A tryptophan on a strand of the target, a Spirochaetota 8-oxo-dGTP diphosphatase, joins several leucines and a valine in a hydrophobic patch under the CDR3 loop of a 121-residue nanobody. All structures and outcomes here are computed, with effects on binding inferred from modelled complexes rather than measured.

Target: MNQSIAGIVYTDGKFLVGRRLPGGQMGGRWEFPGGKVEPGETPEQTIVREFREEFALAAEPGECITTVHFENNAGPVVLYAYRVFLSHDEKVTLSEHTDLAWETIDAVEALDLVNSDRLLIPALRKWCLNEPDC

Starting nanobody: EVQLVESGGGLVQAGGSLRLSCAASGRLPSNLYMGWFRQAPGKERTFVARIIWGAGNTYYADSVKGRFTISRDNAKNTVYLQMNSLKPEDTAIYYCAAWAFTLDFTYKYYWGQGTQVTVSS

Co-folded model of the target and the binder:
Amino acid sequence: MNQSIAGIVYTDGKFLVGRRLPGGQMGGRWEFPGGKVEPGETPEQTIVREFREEFALAAEPGECITTVHFENNAGPVVLYAYRVFLSHDEKVTLSEHTDLAWETIDAVEALDLVNSDRLLIPALRKWCLNEPDC
Amino acid sequence: EVQLVESGGGLVQAGGSLRLSCAASGRLPSNLYMGWFRQAPGKERTFVARIIWGAGNTYYADSVKGRFTISRDNAKNTVYLQMNSLKPEDTAIYYCAAWAFTLDFTYKYYWGQGTQVTVSS
Repeated sequence: MNQSIAGIVYTDGKFLVGRRLPGGQMGGRWEFPGGKVEPGETPEQTIVREFREEFALAAEPGECITTVHFENNAGPVVLYAYRVFLSHDEKVTLSEHTDLAWETIDAVEALDLVNSDRLLIPALRKWCLNEPDC
Repeated sequence: EVQLVESGGGLVQAGGSLRLSCAASGRLPSNLYMGWFRQAPGKERTFVARIIWGAGNTYYADSVKGRFTISRDNAKNTVYLQMNSLKPEDTAIYYCAAWAFTLDFTYKYYWGQGTQVTVSS
């Protein structure tokens, strides 16, 4: 069973999303930052590694908001959406995305999202209602 | 806008304890960091401890680990710093702070007025 993480960074009523590099099946689409869980890693360790690698940012994982299942060319995948807290005032460096954006949940839903991340929207909308800025 | 009011400072003998409180205004977002900094006479303000409001994760400066405990009471919108085994080196003005990550990838800080802690030998 392949495992993937979507990191949910939320502040001021908005979610952080990134636009994938061109190329490939989902190139140029938007996604929540994240990646595959490597052998020997926990989802929490994956979050810390992926944010460091993709953005040069320090990240502290929080709760698992939701779990969804989908299938890709390599077979079934479980996707964990984890809350992520950014911990340091650092310059963001992009290595795997062309753009970053901060969007409300409605604006995120309207983006050209990768297919798997669209599955997260109902749970994130419900989760967001617990925040004062949602 | 978050307003912060500290209390609980005072004079205490070395080895003693104090508990600081920081009451915050309004409904706090879950990603808000809350914590304590301190400033000794003639020195720079330095980090002591913080807690993530929604998640409860804590982090401490090395100089206070094992002696200080930060906690929160969500119902009272209040953060506490329990300071045990106090040393003269802990003498400082203690400032409550709240901060959050902003949309431009920096922190915005809110500060309390400070409360004096004096540890006599």

Numbering is sequential along each chain, without an antibody scheme, and every change is in the binder. Initially, binder Phe105 rests on the patch around target Trp102, while CDR1 and CDR2 gather around target Phe85 and the charged Glu60, Arg83 and Glu131.

Methionine in place of Leu103, in CDR3, is predicted to be neutral. Packing shifts from target Asp12 to Lys14, while the packing and backbone hydrogen bond with target Trp102 persist. The starting design is retained.

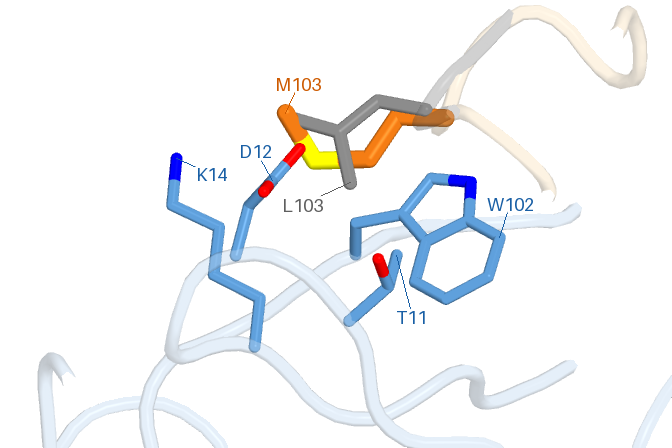
Methionine in place of Leu103 near target Asp12, Lys14 and Trp102, with the old side chain gray, the new one orange and target residues blue. Each close-up shows one of several predicted models, with close polar atoms joined by dashes; the text goes by what most predictions agree on, which may be fewer bonds.

A mutant with arginine in place of Asn31, leucine in place of Phe105 and serine in place of Tyr107 ranks far worse and yields no reliable complex. The original residues hydrogen-bond to target Thr11, cover the hydrophobic patch and lie along target Ser87 to Asp89, respectively. No single change can be blamed.

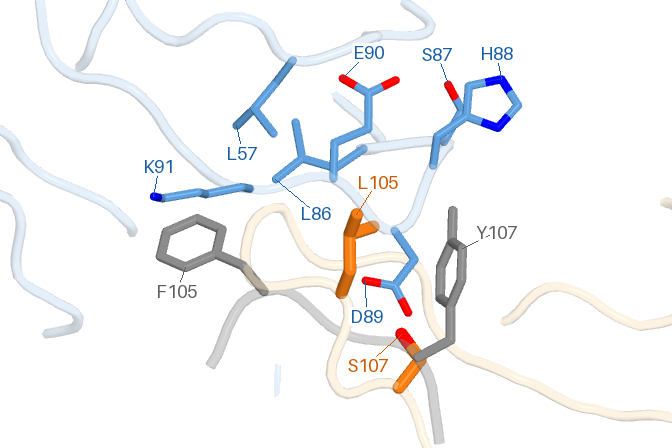
Leucine in place of Phe105 and serine in place of Tyr107, overlaid on the earlier pose near target Leu57 and Leu86 to Asp89.

Phenylalanine in place of Leu28, tryptophan in place of Phe101 and leucine in place of Phe105 are together expected to reduce affinity greatly. No dependable pose emerges. Leu28 only grazes target Pro132, but both original phenylalanines contact target Leu86, so disturbed CDR3 packing is a plausible cause.

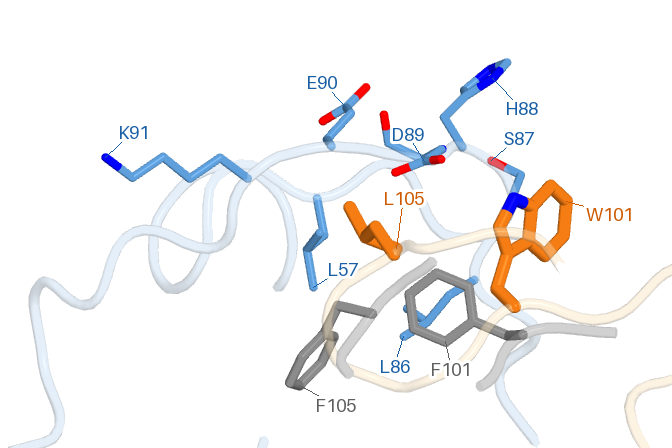
Leucine in place of Phe105 and tryptophan in place of Phe101, overlaid on the earlier pose near target Leu57, Leu86 and Asp89.

With phenylalanine in place of Tyr33, leucine in place of Arg50 and tryptophan in place of Phe105, predicted affinity is far lower and the docking is uncertain. The mutant gives up a hydroxyl bonded to the target Leu86 backbone and a salt bridge to target Glu60, and puts a larger ring at the patch. These effects cannot be separated.

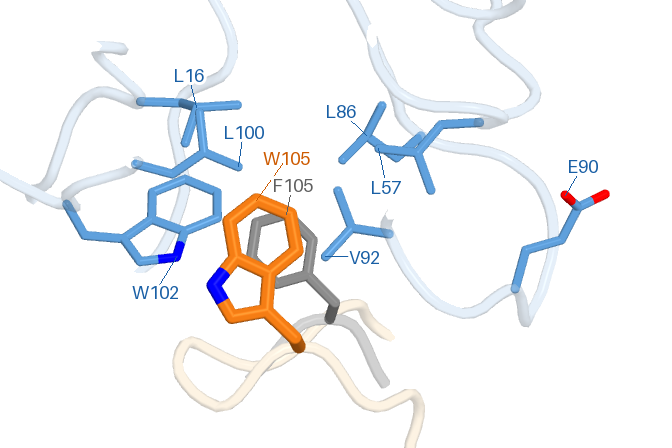
Tryptophan in place of Phe105 beside target Leu16, Leu86, Val92 and Trp102.

Valine in place of Ile52, in CDR2, is predicted to be strongly deleterious. The isoleucine packs against target Phe85, and the mutant, only a methyl group smaller, has no convincing pose. This suggests that the fit here is sensitive to size.

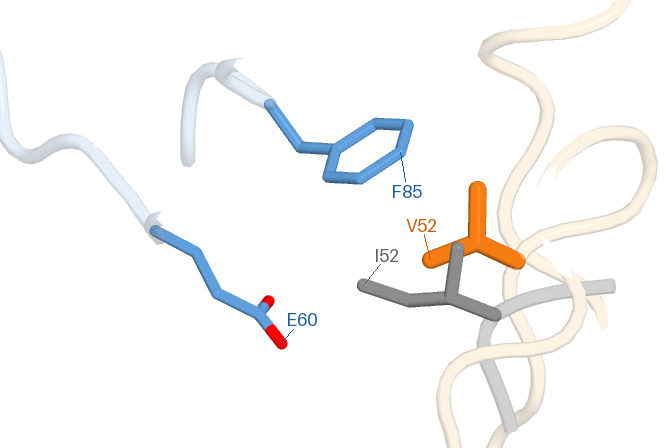
Valine in place of Ile52 beside target Glu60 and Phe85.

Phenylalanine in place of Tyr107, in CDR3, ranks better and becomes the best design so far. Hydrogen bonds to the backbone of target Leu86, Ser87 and His88 disappear, as does contact with Asp89, but the ring still lies against Ser87 and His88. Those bonds may not repay the cost of stripping water from the hydroxyl.

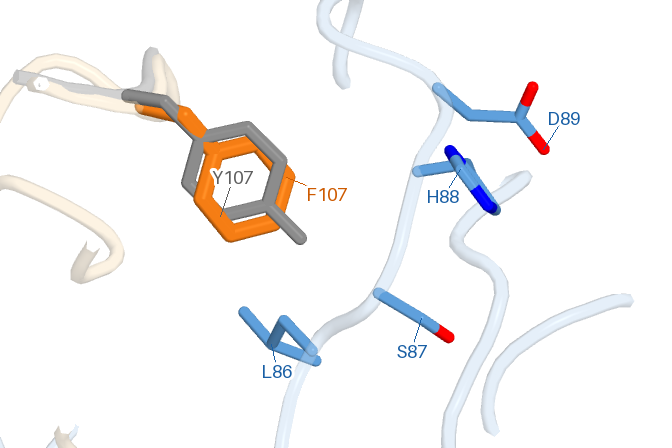
Phenylalanine in place of Tyr107 along target Leu86 to Asp89.

Tyrosine in place of Arg27, in CDR1, is expected to reduce affinity. It trades a hydrogen bond to the target Asn130 backbone and packing on Pro132 for a hydrogen bond and packing with Asp133. Binder Ser30 also loses its backbone bond to target Glu131. A positive side chain probably suits this acidic tail better.

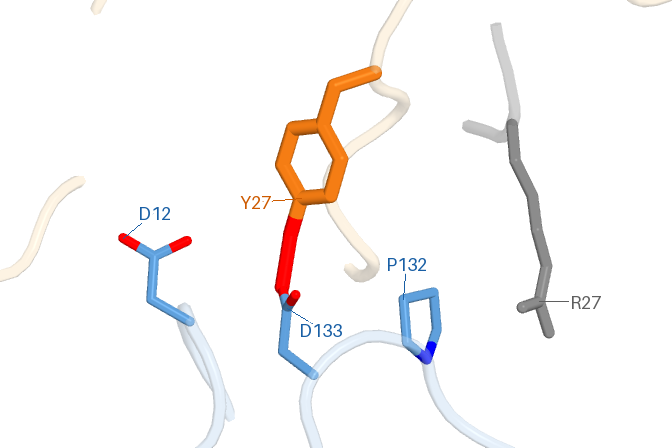
Tyrosine in place of Arg27 near target Pro132 and Asp133, with the old binder laid onto the new pose.

The combination of proline in place of Tyr33, arginine in place of Gly54 and tyrosine in place of Phe107 ranks far worse, with no trustworthy complex. Gly54 has no stable contact to lose. Proline removes the bond to target Leu86 and could distort the binder's backbone, but its effect is not isolated.

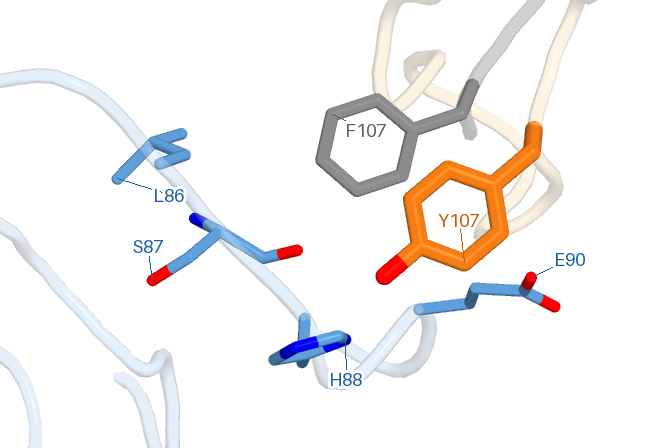
Tyrosine in place of Phe107, overlaid on the earlier pose near target Leu86, Ser87 and His88.

Phenylalanine in place of Tyr33, arginine in place of Gly54 and glutamine in place of Thr106 are jointly expected to enhance affinity, and all are carried forward. Phe33 exchanges the bond to target Leu86 for packing on Phe85 and Ser87. Arg54 forms a new salt bridge to target Glu131, whereas Gln106 merely brushes Asp89.

Nearby, binder Arg27 leaves target Asn130 and Pro132 to pair with Asp133. Binder Ser30 gains packing on target Tyr10 and moves its backbone bond from Glu131 to Arg83. Better charge pairing and ring packing may both contribute.

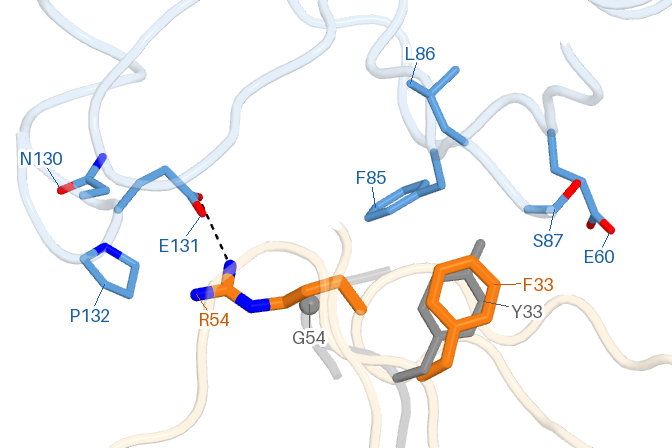
Phenylalanine in place of Tyr33 and arginine in place of Gly54 near target Phe85, Ser87 and Glu131.

Leucine in place of Ile52 gives far lower predicted affinity than the best design so far. Both isomers touch target Glu60 and Phe85, but with leucine, binder Phe33 loses contact with Phe85. The different branching may disrupt packing around that ring, despite a backbone bond gained between binder Phe101 and target Thr11.

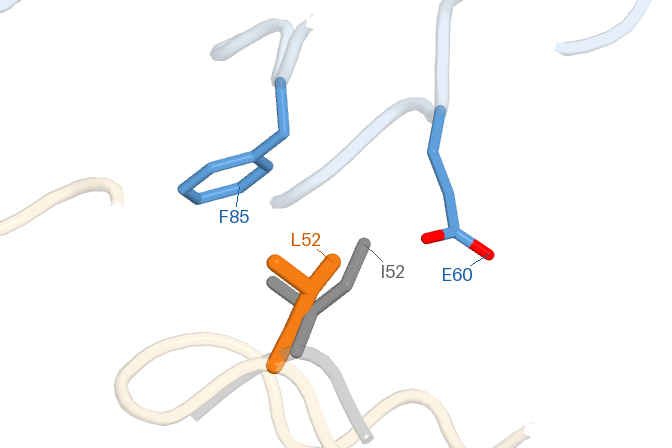
Leucine in place of Ile52 beside target Glu60 and Phe85.

Tryptophan in place of Phe33, tyrosine in place of Ile52 and isoleucine in place of Phe105 make a mutant that ranks far worse. It cannot be placed reliably. Crowding at target Phe85 and poorer coverage of the hydrophobic patch are both possible explanations.

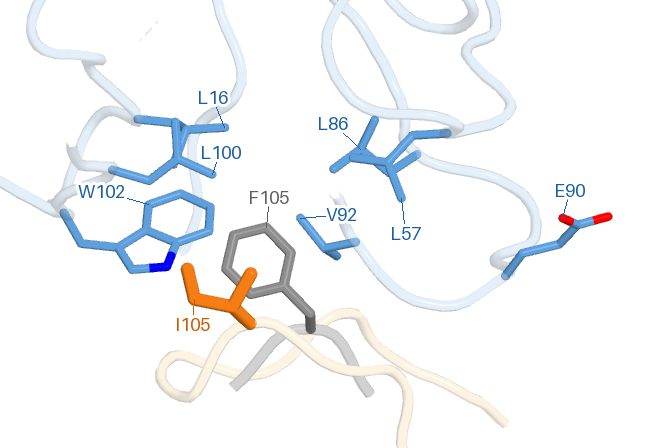
Isoleucine in place of Phe105 beside target Leu16, Leu86, Val92 and Trp102.

Isoleucine in place of Leu103 leaves predicted affinity about the same and is not adopted. Packing on target Thr11, Asp12 and Lys14 is lost, while binder Phe101 gains a backbone bond to Thr11. As with methionine, the packing and backbone bond with target Trp102 survive, which may be what matters here.

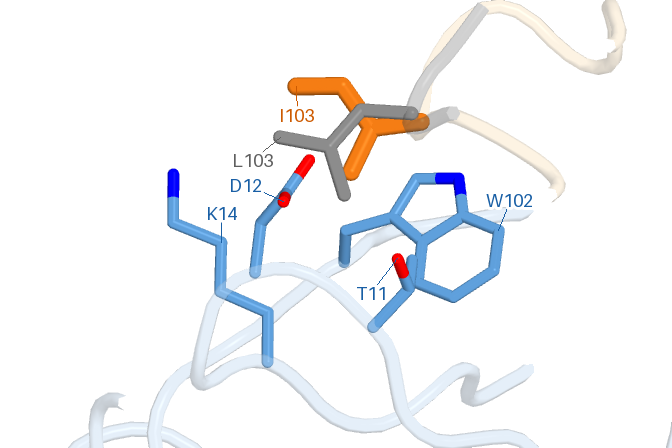
Isoleucine in place of Leu103 near target Thr11, Asp12, Lys14 and Trp102.

Valine in place of Ile52, now in the best design so far, ranks worse. It still reaches target Glu60 and Phe85, while target Leu86 gains contact with binder Phe33 and loses it with binder Phe105. Together with the leucine result, this suggests that both the length and the branching of isoleucine matter.

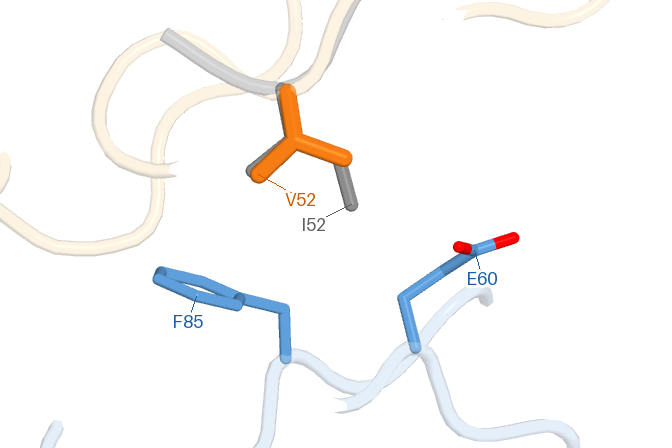
Valine in place of Ile52 next to target Glu60 and Phe85.

Glutamate in place of Ser30, in CDR1, is predicted to be highly deleterious. Serine hydrogen-bonds to target Arg83 and Glu131 and packs on Tyr10 and Pro132. Glutamate replaces this network with a salt bridge to Arg83, but sits close to the like charge of Glu131. Repulsion and lost packing probably outweigh the new ion pair.

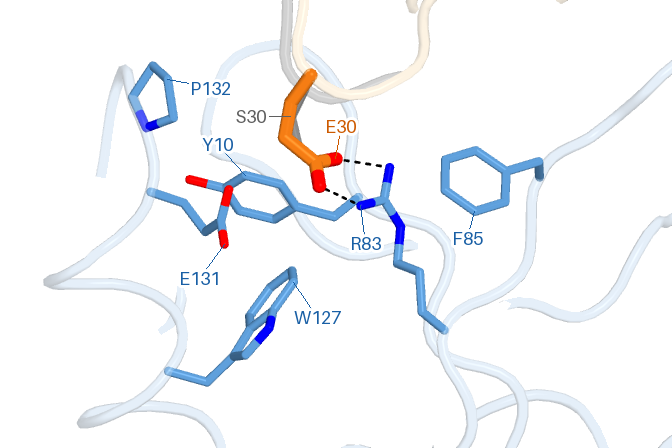
Glutamate in place of Ser30 among target Tyr10, Arg83, Glu131 and Pro132.

Predicted affinity is lower with leucine in place of Ala55, in CDR2. Leucine keeps the contact with target Phe85 and adds Gly62. However, binder Arg54 comes near the positive target Arg83, binder Asn57 loses its bond to the target Pro61 backbone, and binder Phe105 loses target Leu86. The extra bulk appears to displace neighboring contacts.

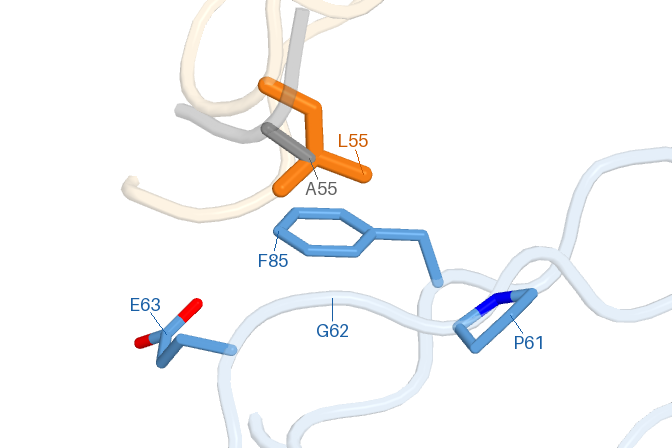
Leucine in place of Ala55 near target Pro61, Gly62 and Phe85.

Tyrosine in place of Phe107, made alone, ranks worse. It restores the hydrogen bonds to the backbone of target Leu86, Ser87 and His88 and keeps the ring's packing partners. This agrees with the earlier forward change: additional hydrogen bonds need not improve a modelled interface.

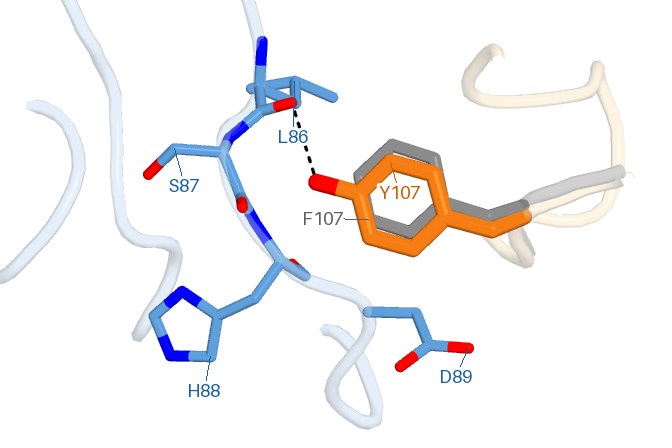
Tyrosine in place of Phe107 along target Leu86 to Asp89.

Leucine in place of Phe101, in CDR3, is predicted to be beneficial and is kept. It packs on target Leu86 and Asp89 just as phenylalanine does, and binder Phe107 gains a backbone hydrogen bond to Asp89. The smaller side chain may let the loop settle more closely.

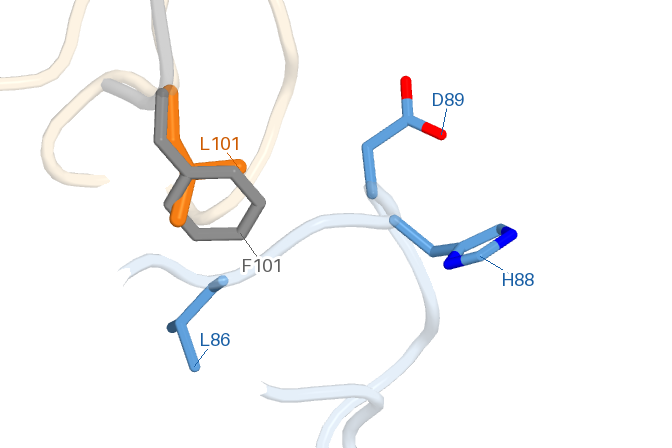
Leucine in place of Phe101 near target Leu86, His88 and Asp89.

This mutant is the best overall. It carries Phe33, Arg54, Leu101, Gln106 and Phe107, ranks far better than the starting nanobody and has a confidently predicted interface.

Final nanobody: EVQLVESGGGLVQAGGSLRLSCAASGRLPSNLFMGWFRQAPGKERTFVARIIWRAGNTYYADSVKGRFTISRDNAKNTVYLQMNSLKPEDTAIYYCAAWALTLDFQFKYYWGQGTQVTVSS

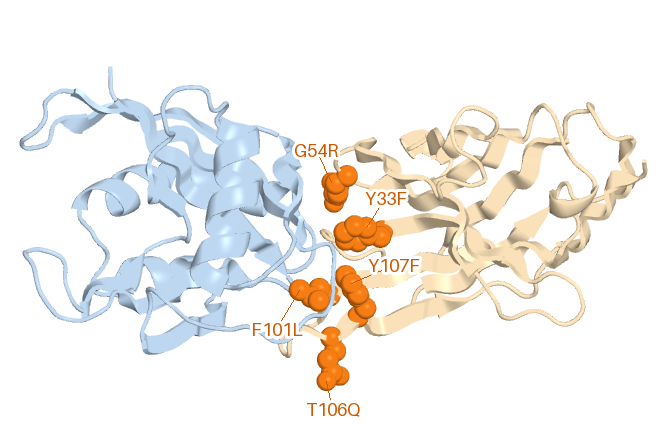
The whole final complex, with the target pale blue, the binder pale orange and side chains that differ from the start as orange spheres.

For this target, the predictions favor a hydrophobic CDR3. Binder Phe105 covers target Leu16, Leu86, Val92, Leu100 and Trp102; every mutant replacing it ranks far worse, although it is never changed alone. Leucine is preferred to phenylalanine at binder position 101, and phenylalanine to tyrosine at 107. Position 103 accepts leucine, isoleucine or methionine against target Trp102.

Around target Phe85, the predictions favor a close fit, with binder Ile52 and a small Ala55 accompanied by Phe33. At the acidic rim, binder Arg27, Arg50 and Arg54 pair with target Asp133, Glu60 and Glu131, respectively, while a small, neutral Ser30 bridges target Arg83 and Glu131. The modelled results argue against reshaping position 52, enlarging 55, placing a negative charge at 30, trading Arg27 for tyrosine or adding a hydroxyl at 107.